Shaping an antibody to the surface of Cas2

The surface this antibody Fv covers on the CRISPR-associated endoribonuclease Cas2 spans two helices, one rich in charged side chains and the other more hydrophobic, together with a neighbouring strand and loops.

Target sequence: MFKLEVILTTYTVSYDLNKEKDYARLLNELRRLNGVRVQASYWLVAVSNTAEELHNHLKTFVDKDDALWVSEVVRNNYYSNAIKGTNDFLSRNPPSR

Starting antibody: VH: QVQLQESGPGLVKPSETLSLTCTVSGFFNSLQGWHWVRQAPGKGLEWLGVIFLYRKPHYNTPFTSRLTISVDTSKNQFSLKLSSVTAADTAVYYCARELFRAFDHWGQGTLVTVSS VL: EIVLTQSPDFQSVTPKEKVTITCRASQSVLDFLHWYQQKPDQSPKLLIKHASKLESGIPSRFSGSGSGTDFTLTINSLEAEDAATYYCQQGYGDKATFGQGTKLEIK

The predicted pose of the binder on its target:
Amino acid sequence: MFKLEVILTTYTVSYDLNKEKDYARLLNELRRLNGVRVQASYWLVAVSNTAEELHNHLKTFVDKDDALWVSEVVRNNYYSNAIKGTNDFLSRNPPSR
Amino acid sequence: QVQLQESGPGLVKPSETLSLTCTVSGFFNSLQGWHWVRQAPGKGLEWLGVIFLYRKPHYNTPFTSRLTISVDTSKNQFSLKLSSVTAADTAVYYCARELFRAFDHWGQGTLVTVSS
Amino acid sequence: EIVLTQSPDFQSVTPKEKVTITCRASQSVLDFLHWYQQKPDQSPKLLIKHASKLESGIPSRFSGSGSGTDFTLTINSLEAEDAATYYCQQGYGDKATFGQGTKLEIK
Repeated sequence: MFKLEVILTTYTVSYDLNKEKDYARLLNELRRLNGVRVQASYWLVAVSNTAEELHNHLKTFVDKDDALWVSEVVRNNYYSNAIKGTNDFLSRNPPSR
Repeated sequence: QVQLQESGPGLVKPSETLSLTCTVSGFFNSLQGWHWVRQAPGKGLEWLGVIFLYRKPHYNTPFTSRLTISVDTSKNQFSLKLSSVTAADTAVYYCARELFRAFDHWGQGTLVTVSS
Repeated sequence: EIVLTQSPDFQSVTPKEKVTITCRASQSVLDFLHWYQQKPDQSPKLLIKHASKLESGIPSRFSGSGSGTDFTLTINSLEAEDAATYYCQQGYGDKATFGQGTKLEIK
């Protein structure tokens, strides 16, 4: 019998990227979380945590003065020209509300 | 505070399956990794594999054909099964939690002896 | 596979002296290199995470440095209780690995 009651929440993660800044640690962690990059500095990640918990987790992979944004994706969302893999990610991890 | 405790038989016959369970106090979530590590007598630490909630496990390469790691969130447990064991699989088996890429909490370890 | 090579394998040391242990990775692991202490018949204990960040509750005589491929654990004034085996571990890849260990004993 499969368990169907556990649901990951899908978040956007955005950061300030500039050419003098090395975000190698953050990108490595986003990949490890099976995130998908949908724009240059904009990712989708699915976790069982709150936005605050995810933010504080990711913050340990950036410098103290780097900008980091985490927001829940809800059903009322829209996008165009996203990087390949975005549609598949959202199909596997649909917004829960 | 997270606590981990290994349980399972301490003696397993050659060619059979070693089966261990790690019981975790506290709440599972998908940002934490749940690892198995072993240590043969007098030897160093050997990483076996990891599972994150709702994700496929990753195994150390020599064990990919014999090792299964699974999780049961309703029991706060994750488990190890190692098939076709030999004397070389005799070791202390540890479960450990990963947070921020490091193993910050470990179980006490359980010795498993593979002997006829 | 990322191989971690520690040096030395064994060191006999005098109390209050400075001890250094090195860990070299076969490829860059950024700063995802962690150090553990294991005393006889005990579980490993995390000392240093992310190359240089001291874990809560660990004495300040322990410090770590390095990034990329070359890392060092330092004990600045060795105490008798520091006799143990020390392991480095990389968390960069999807498969963790440990160094072979460095055993410290007291002269």

Residues are numbered sequentially along each chain, without an antibody numbering scheme. On the target, the charged helix presents R25, N28, E29 and R32, the other presents L54, H57, T60 and F61, and loops supply V6, L8, S48 and N49. All structures and effects here are computed, and none is confirmed by experiment. Each step is compared with the best design so far, called the template.

Q: If heavy-chain F100→H and F103→L are the only differences from the start, does binding remain the same?

A: No, it is predicted to increase, and this variant becomes the template. Histidine rests against target H57 and T60 as phenylalanine does, and its polar ring may suit them better. Heavy-chain position 103 has no consistent target contact either way, but the credit cannot be divided between the substitutions.

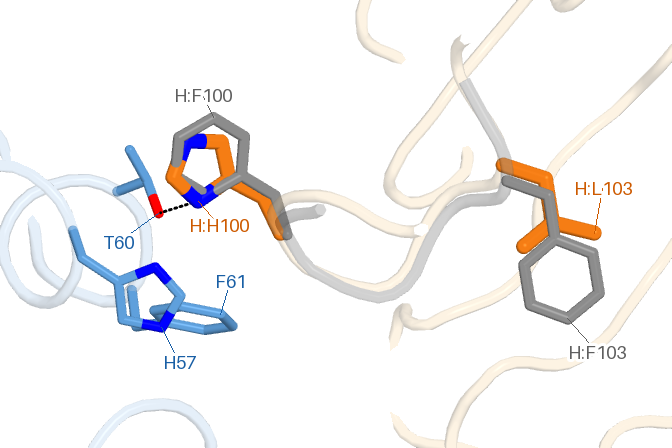
Heavy-chain F100→H and F103→L, with old side chains gray, new ones orange, and target H57, T60 and F61 blue. The close-ups each come from a single predicted structure, whose polar contacts are dashed; the text follows the consensus of the predictions, so the two can differ.

Q: Which direction does affinity move with heavy-chain L31→Q?

A: Sharply downward in the prediction, so the template stays. Leucine nestles among target L33, N49, L54 and H57, whereas the glutamine variant cannot be placed reliably on the target. A polar amide is probably costly to bury in this largely hydrophobic pocket.

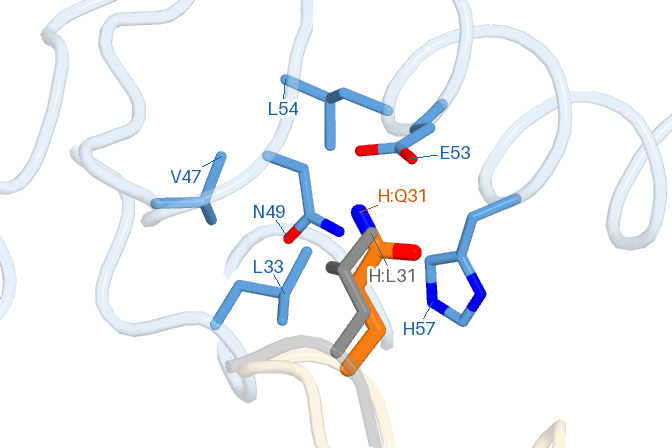
Heavy-chain L31→Q with target L33, V47, N49, L54 and H57.

Q: Is binding preserved with heavy-chain S30→G and light-chain L30→Y?

A: No, predicted binding is reduced, and neither is kept. Serine hydrogen-bonds with target S48, while glycine only grazes that loop. On the light chain, tyrosine keeps leucine's contact with target A24 but loses N28. Either loss could contribute.

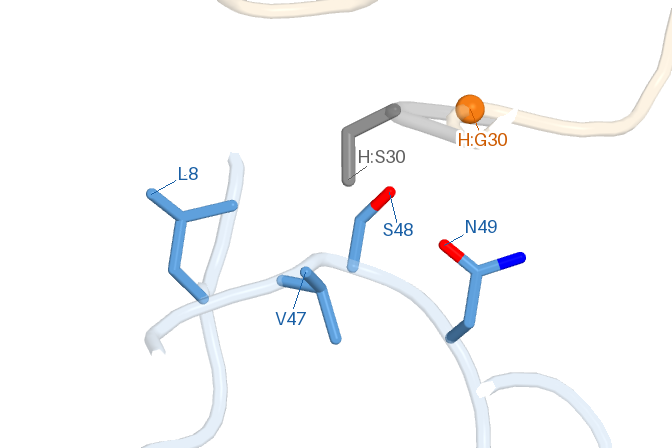
Heavy-chain S30→G with target L8, V47, S48 and N49.

Q: In which direction do heavy-chain H100→T and R101→Y push binding?

A: Downward, as modelled, leaving the template unchanged. Threonine touches target F61 in place of H57 and T60. Tyrosine hydrogen-bonds to target N28, E29 and R32 but cannot reproduce arginine's salt bridge to E29. The missing charge may matter, although this step does not isolate it.

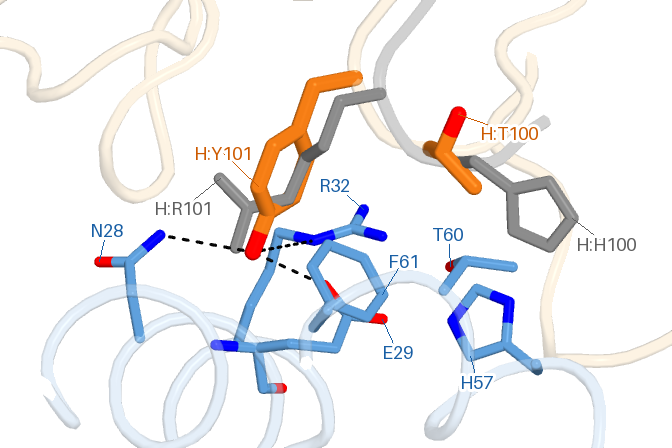
Heavy-chain H100→T and R101→Y with target N28, E29, R32, H57, T60 and F61.

Q: Is complex formation favoured or disfavoured by heavy-chain Y54→A?

A: Favoured, the prediction says, and alanine joins the template. It touches target V6 and L8 just as tyrosine does, and neighbouring heavy-chain L53 now reaches V6 too. The smaller side chain plausibly lets the loop settle against this hydrophobic patch, outweighing a lost hydrogen bond between light-chain H50 and target R25.

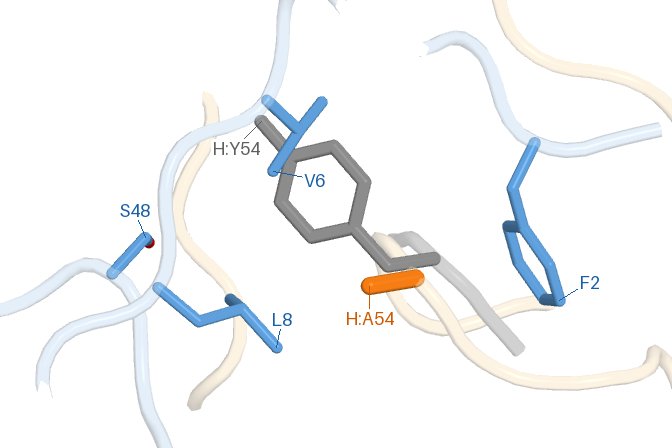
Heavy-chain Y54→A with target F2, V6, L8 and S48.

Q: Do heavy-chain P57→F and R101→K do anything to binding at all?

A: Yes, they are predicted to weaken it, and both are set aside. Lysine keeps the salt bridge to target E29 and a hydrogen bond to N28, but loses arginine's bond to the N28 backbone and its packing against R32. Heavy-chain position 57 makes no lasting target contact, though replacing proline could alter its loop.

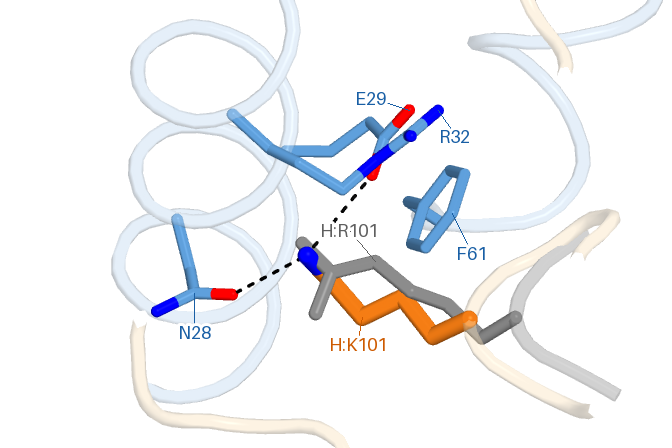
Heavy-chain R101→K with target N28, E29, R32 and F61.

Q: If only heavy-chain F28→M and light-chain G91→S distinguish a variant from the template, does binding stay the same?

A: No, computed binding increases, and both are carried forward. Neither position touches the target consistently, before or after. Elsewhere, light-chain L30 regains contact with target R25, and light-chain H50 regains its hydrogen bond to that residue. The effect may be indirect, and the contacts do not reveal which substitution is responsible.

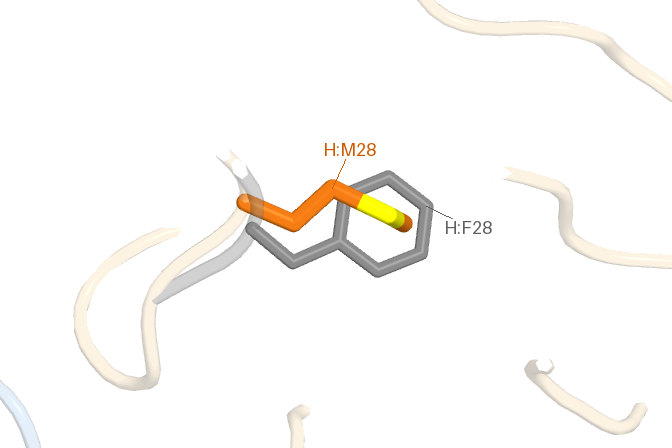
Heavy-chain F28→M, with no target residue near enough to be drawn.

Q: Which way does affinity move with heavy-chain N29→P and light-chain D31→I?

A: Far downward, as modelled, so neither is adopted. Proline still touches target N49 but lacks asparagine's hydrogen bond to it. Isoleucine lies against target R25 without aspartate's salt bridge, and light-chain H50 also loses its bond to R25. Packing alone seems a poor replacement for these polar interactions, though their separate weights are unknown.

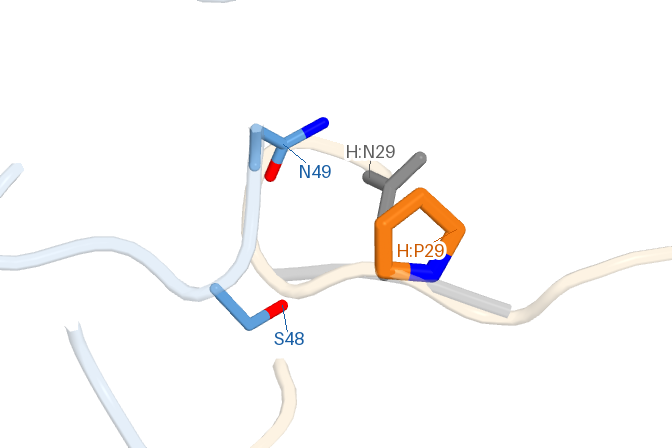
Heavy-chain N29→P with target S48 and N49.

Q: Is binding preserved in the variant carrying heavy-chain N29→H and L31→V?

A: No, it is predicted to fall greatly, and the template stands. Histidine stays against target N49 without the hydrogen bond. Valine retains target V47, N49 and H57 but no longer reaches L33 and L54. Being hydrophobic may not suffice if the side chain is too short for the pocket, although both substitutions could contribute.

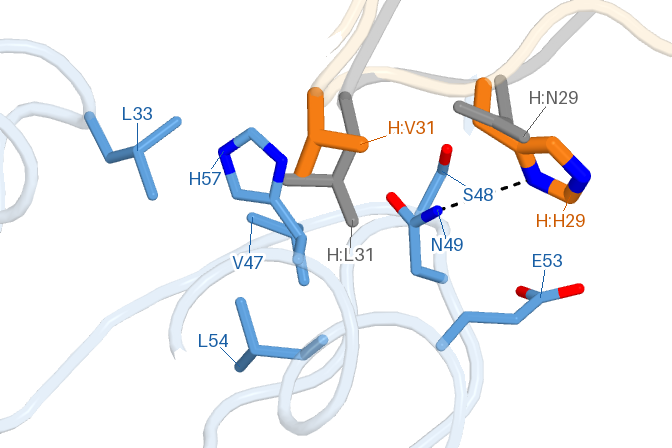
Heavy-chain N29→H and L31→V with target L33, V47, N49, L54 and H57.

Q: In which direction is binding pushed by heavy-chain N29→S and A54→Y?

A: Downward in the prediction, and the pair is dropped. Serine keeps the hydrogen bond to target N49 but gives up the packing. Tyrosine touches target L8, while both it and heavy-chain L53 miss target V6. This agrees with the earlier preference for alanine, though serine may add to the cost.

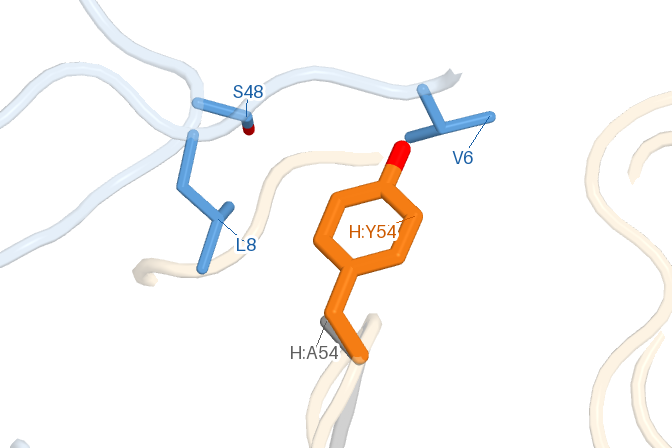
Heavy-chain A54→Y with target V6, L8 and S48.

Q: Does heavy-chain S30→T favour or disfavour complex formation?

A: Neither; predicted binding is about the same, and the template keeps serine. Threonine also carries a hydroxyl and preserves the hydrogen bonds with target S48. It adds packing there, while heavy-chain N29 loses its bond to target N49 and light-chain L30 leaves target R25. These gains and losses may cancel.

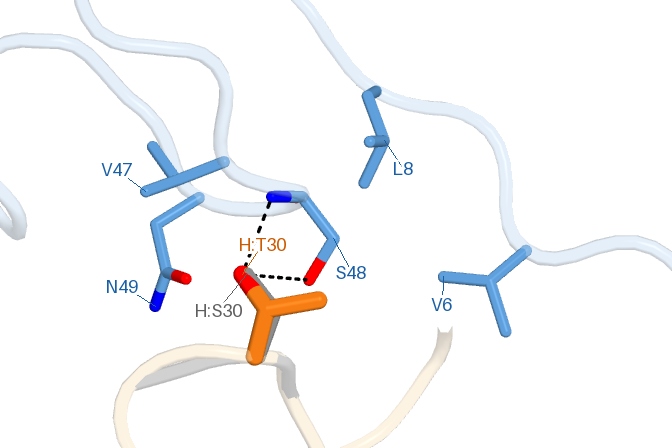
Heavy-chain S30→T with target V6, L8, V47, S48 and N49.

Q: Does heavy-chain R101→K on its own do anything to binding?

A: Yes, it greatly weakens modelled binding, so arginine stays. Lysine still pairs with target E29, hydrogen-bonds to N28 and touches F61. However, it stops packing against target R32 while remaining near that positive charge. Arginine's flat guanidinium group can stack against another arginine, which suggests that shape matters here as well as charge.

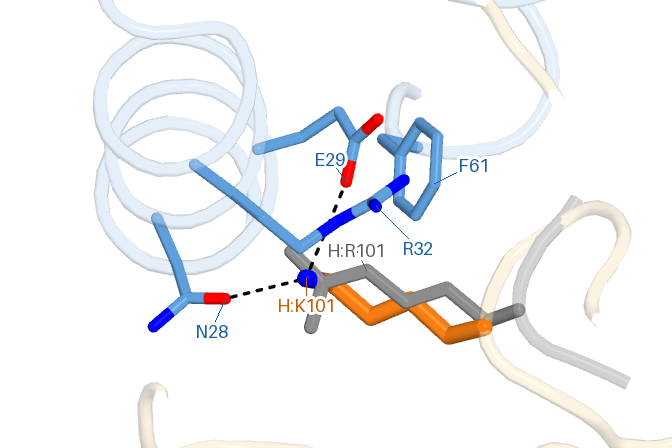
Heavy-chain R101→K with target N28, E29, R32 and F61.

Q: With heavy-chain L31→H and light-chain H50→Q as the only changes, does binding remain the same?

A: No, it is expected to decrease steeply, and the template is retained. The new histidine hydrogen-bonds to target N49 and touches H57, but loses L33, V47 and L54. Glutamine keeps the light chain's bond to target R25 and loses F61. Both give up hydrophobic contact, a likely source of the decline.

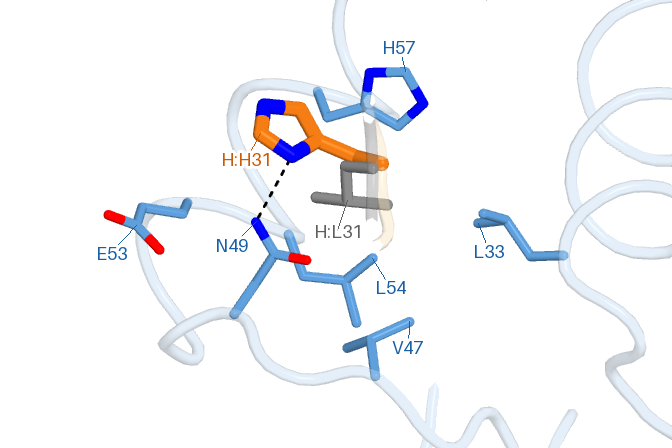
Heavy-chain L31→H with target L33, V47, N49, L54 and H57.

Q: Where does affinity move with heavy-chain F52→Y and R101→Q?

A: Downward, as computed, and neither enters the template. Tyrosine exchanges phenylalanine's packing against target R32 for a hydrogen bond. Glutamine bonds to target N28 and E29 and still lies against R32 and F61, but forms no salt bridge. That retained packing may explain why the decline is milder than with lysine alone, though the accompanying tyrosine clouds the comparison.

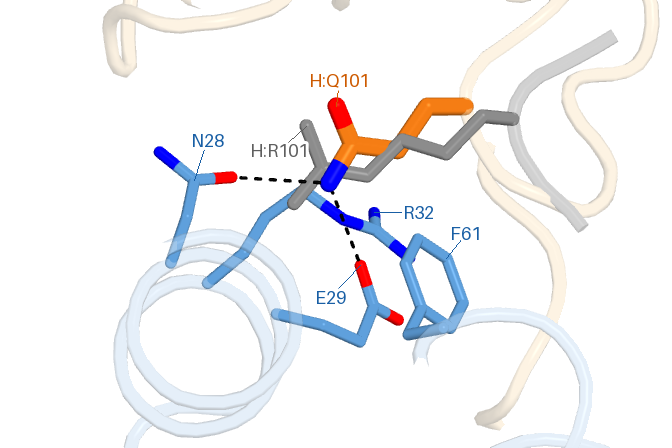
Heavy-chain R101→Q with target N28, E29, R32 and F61.

Q: Is binding preserved after heavy-chain L53→E and light-chain D31→W?

A: No, predicted binding is much reduced, and both are discarded. Glutamate maintains contact with target V6 and adds a hydrogen bond to S48, but brings a charge beside a hydrophobic patch. Tryptophan touches target R25 without a salt bridge, and light-chain L30 and H50 lose their contacts with that arginine. Either change could be costly.

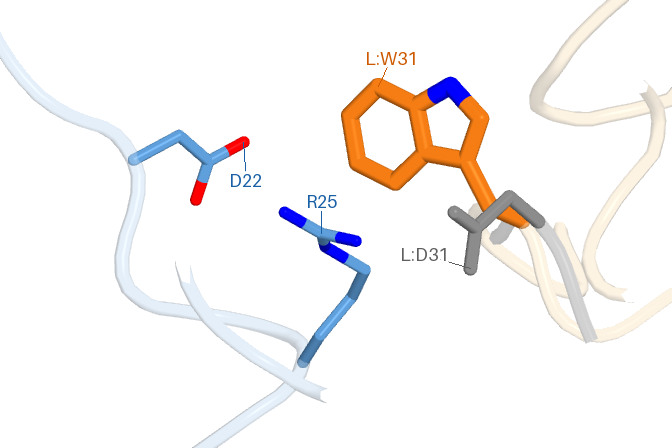
Light-chain D31→W with target D22 and R25.

Q: Which way do heavy-chain F52→I and E98→A push binding?

A: Strongly downward in the prediction, so the template holds. Both original residues engage target R32, phenylalanine through packing and glutamate through a salt bridge. The variant has no trustworthy bound arrangement, so its contacts cannot be read, but removing the ring and the countercharge together plausibly leaves R32 poorly accommodated.

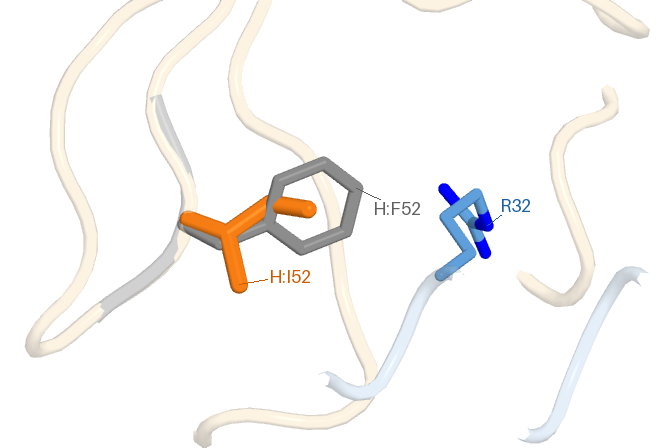
Heavy-chain F52→I with target R32, the variant overlaid on the template's pose.

Q: Is complex formation favoured or disfavoured by heavy-chain L31→Y and light-chain F32→V?

A: Heavily disfavoured, as modelled, and neither is kept. In the template, leucine occupies the pocket by target L33 and L54, and phenylalanine spans target R25, N28 and F61. The variant's placement is too uncertain to interpret. Tyrosine may be too bulky or polar for the first site, and valine too small for the second.

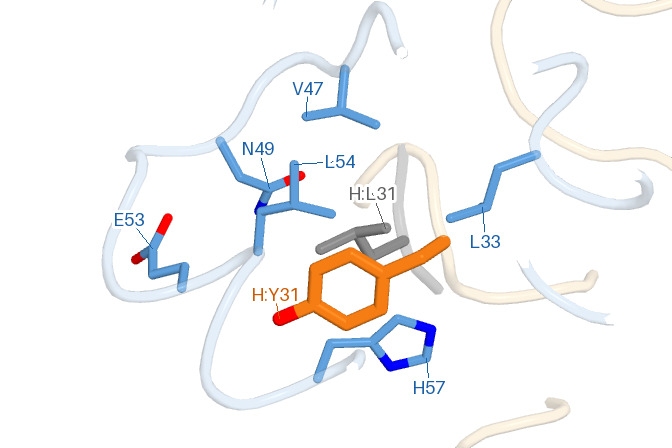
Heavy-chain L31→Y with target L33, V47, N49, L54 and H57.

Q: Do heavy-chain E98→N and light-chain Y92→S affect binding at all?

A: Yes, they are predicted to weaken it severely, and the template is unchanged. Asparagine loses glutamate's salt bridge to target R32 and finds no stable partner on the target. Serine replaces tyrosine's packing against target N28 with a backbone hydrogen bond. The lost charge is a plausible cause, but the lost ring may also count.

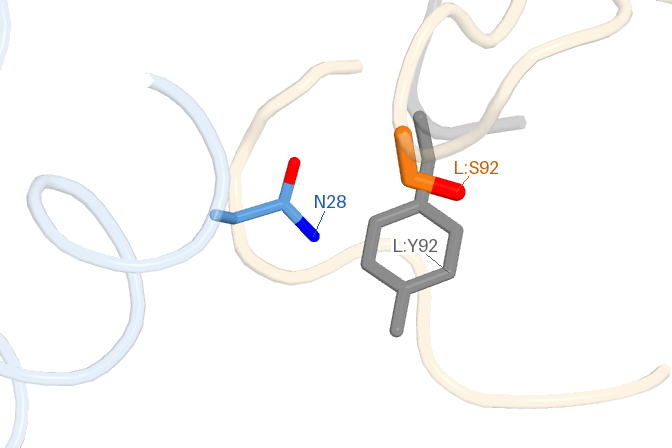
Light-chain Y92→S with target N28.

The best design overall is the template formed in the seventh step, carrying heavy-chain F28→M, Y54→A, F100→H and F103→L with light-chain G91→S. It is predicted to bind far better than the start, and its interface is modelled with confidence.

Final antibody: VH: QVQLQESGPGLVKPSETLSLTCTVSGFMNSLQGWHWVRQAPGKGLEWLGVIFLARKPHYNTPFTSRLTISVDTSKNQFSLKLSSVTAADTAVYYCARELHRALDHWGQGTLVTVSS VL: EIVLTQSPDFQSVTPKEKVTITCRASQSVLDFLHWYQQKPDQSPKLLIKHASKLESGIPSRFSGSGSGTDFTLTINSLEAEDAATYYCQQSYGDKATFGQGTKLEIK

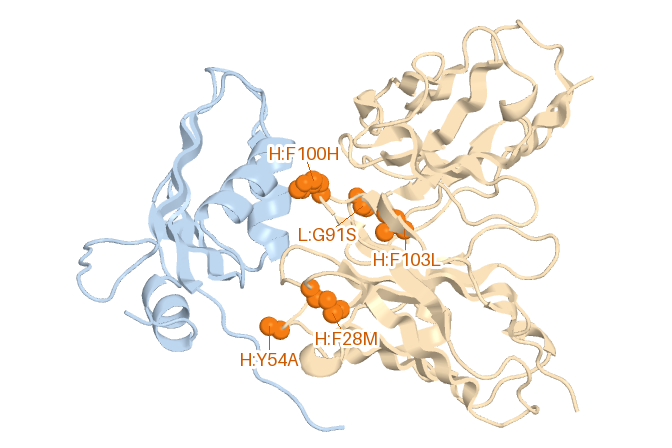
The whole final complex, with the target pale blue, the antibody pale orange and side chains that differ from the start as orange spheres.

The predictions favour leucine at heavy-chain 31, filling the pocket of target L33, V47, N49, L54 and H57, and arginine at heavy-chain 101, pairing with target E29 while lying against R32 and F61. They also favour a small residue, alanine, at heavy-chain 54 beside target V6 and L8. Single substitutions support each of these preferences, and show that serine and threonine serve about equally at heavy-chain 30 against target S48.

Paired substitutions give less certain guidance. They point to acidic partners for the target's arginines, heavy-chain E98 for R32 and light-chain D31 for R25, with aromatic rings nearby at heavy-chain 52 and light-chain 32 and 92. They also favour heavy-chain N29 and H100, which combine packing with hydrogen bonds to target N49 and H57 respectively. The changes to avoid, on these predictions, are a polar, shorter or bulkier residue in the leucine pocket, tyrosine at heavy-chain 54, loss of either acidic partner, and replacement of heavy-chain R101, even by a lysine of the same charge.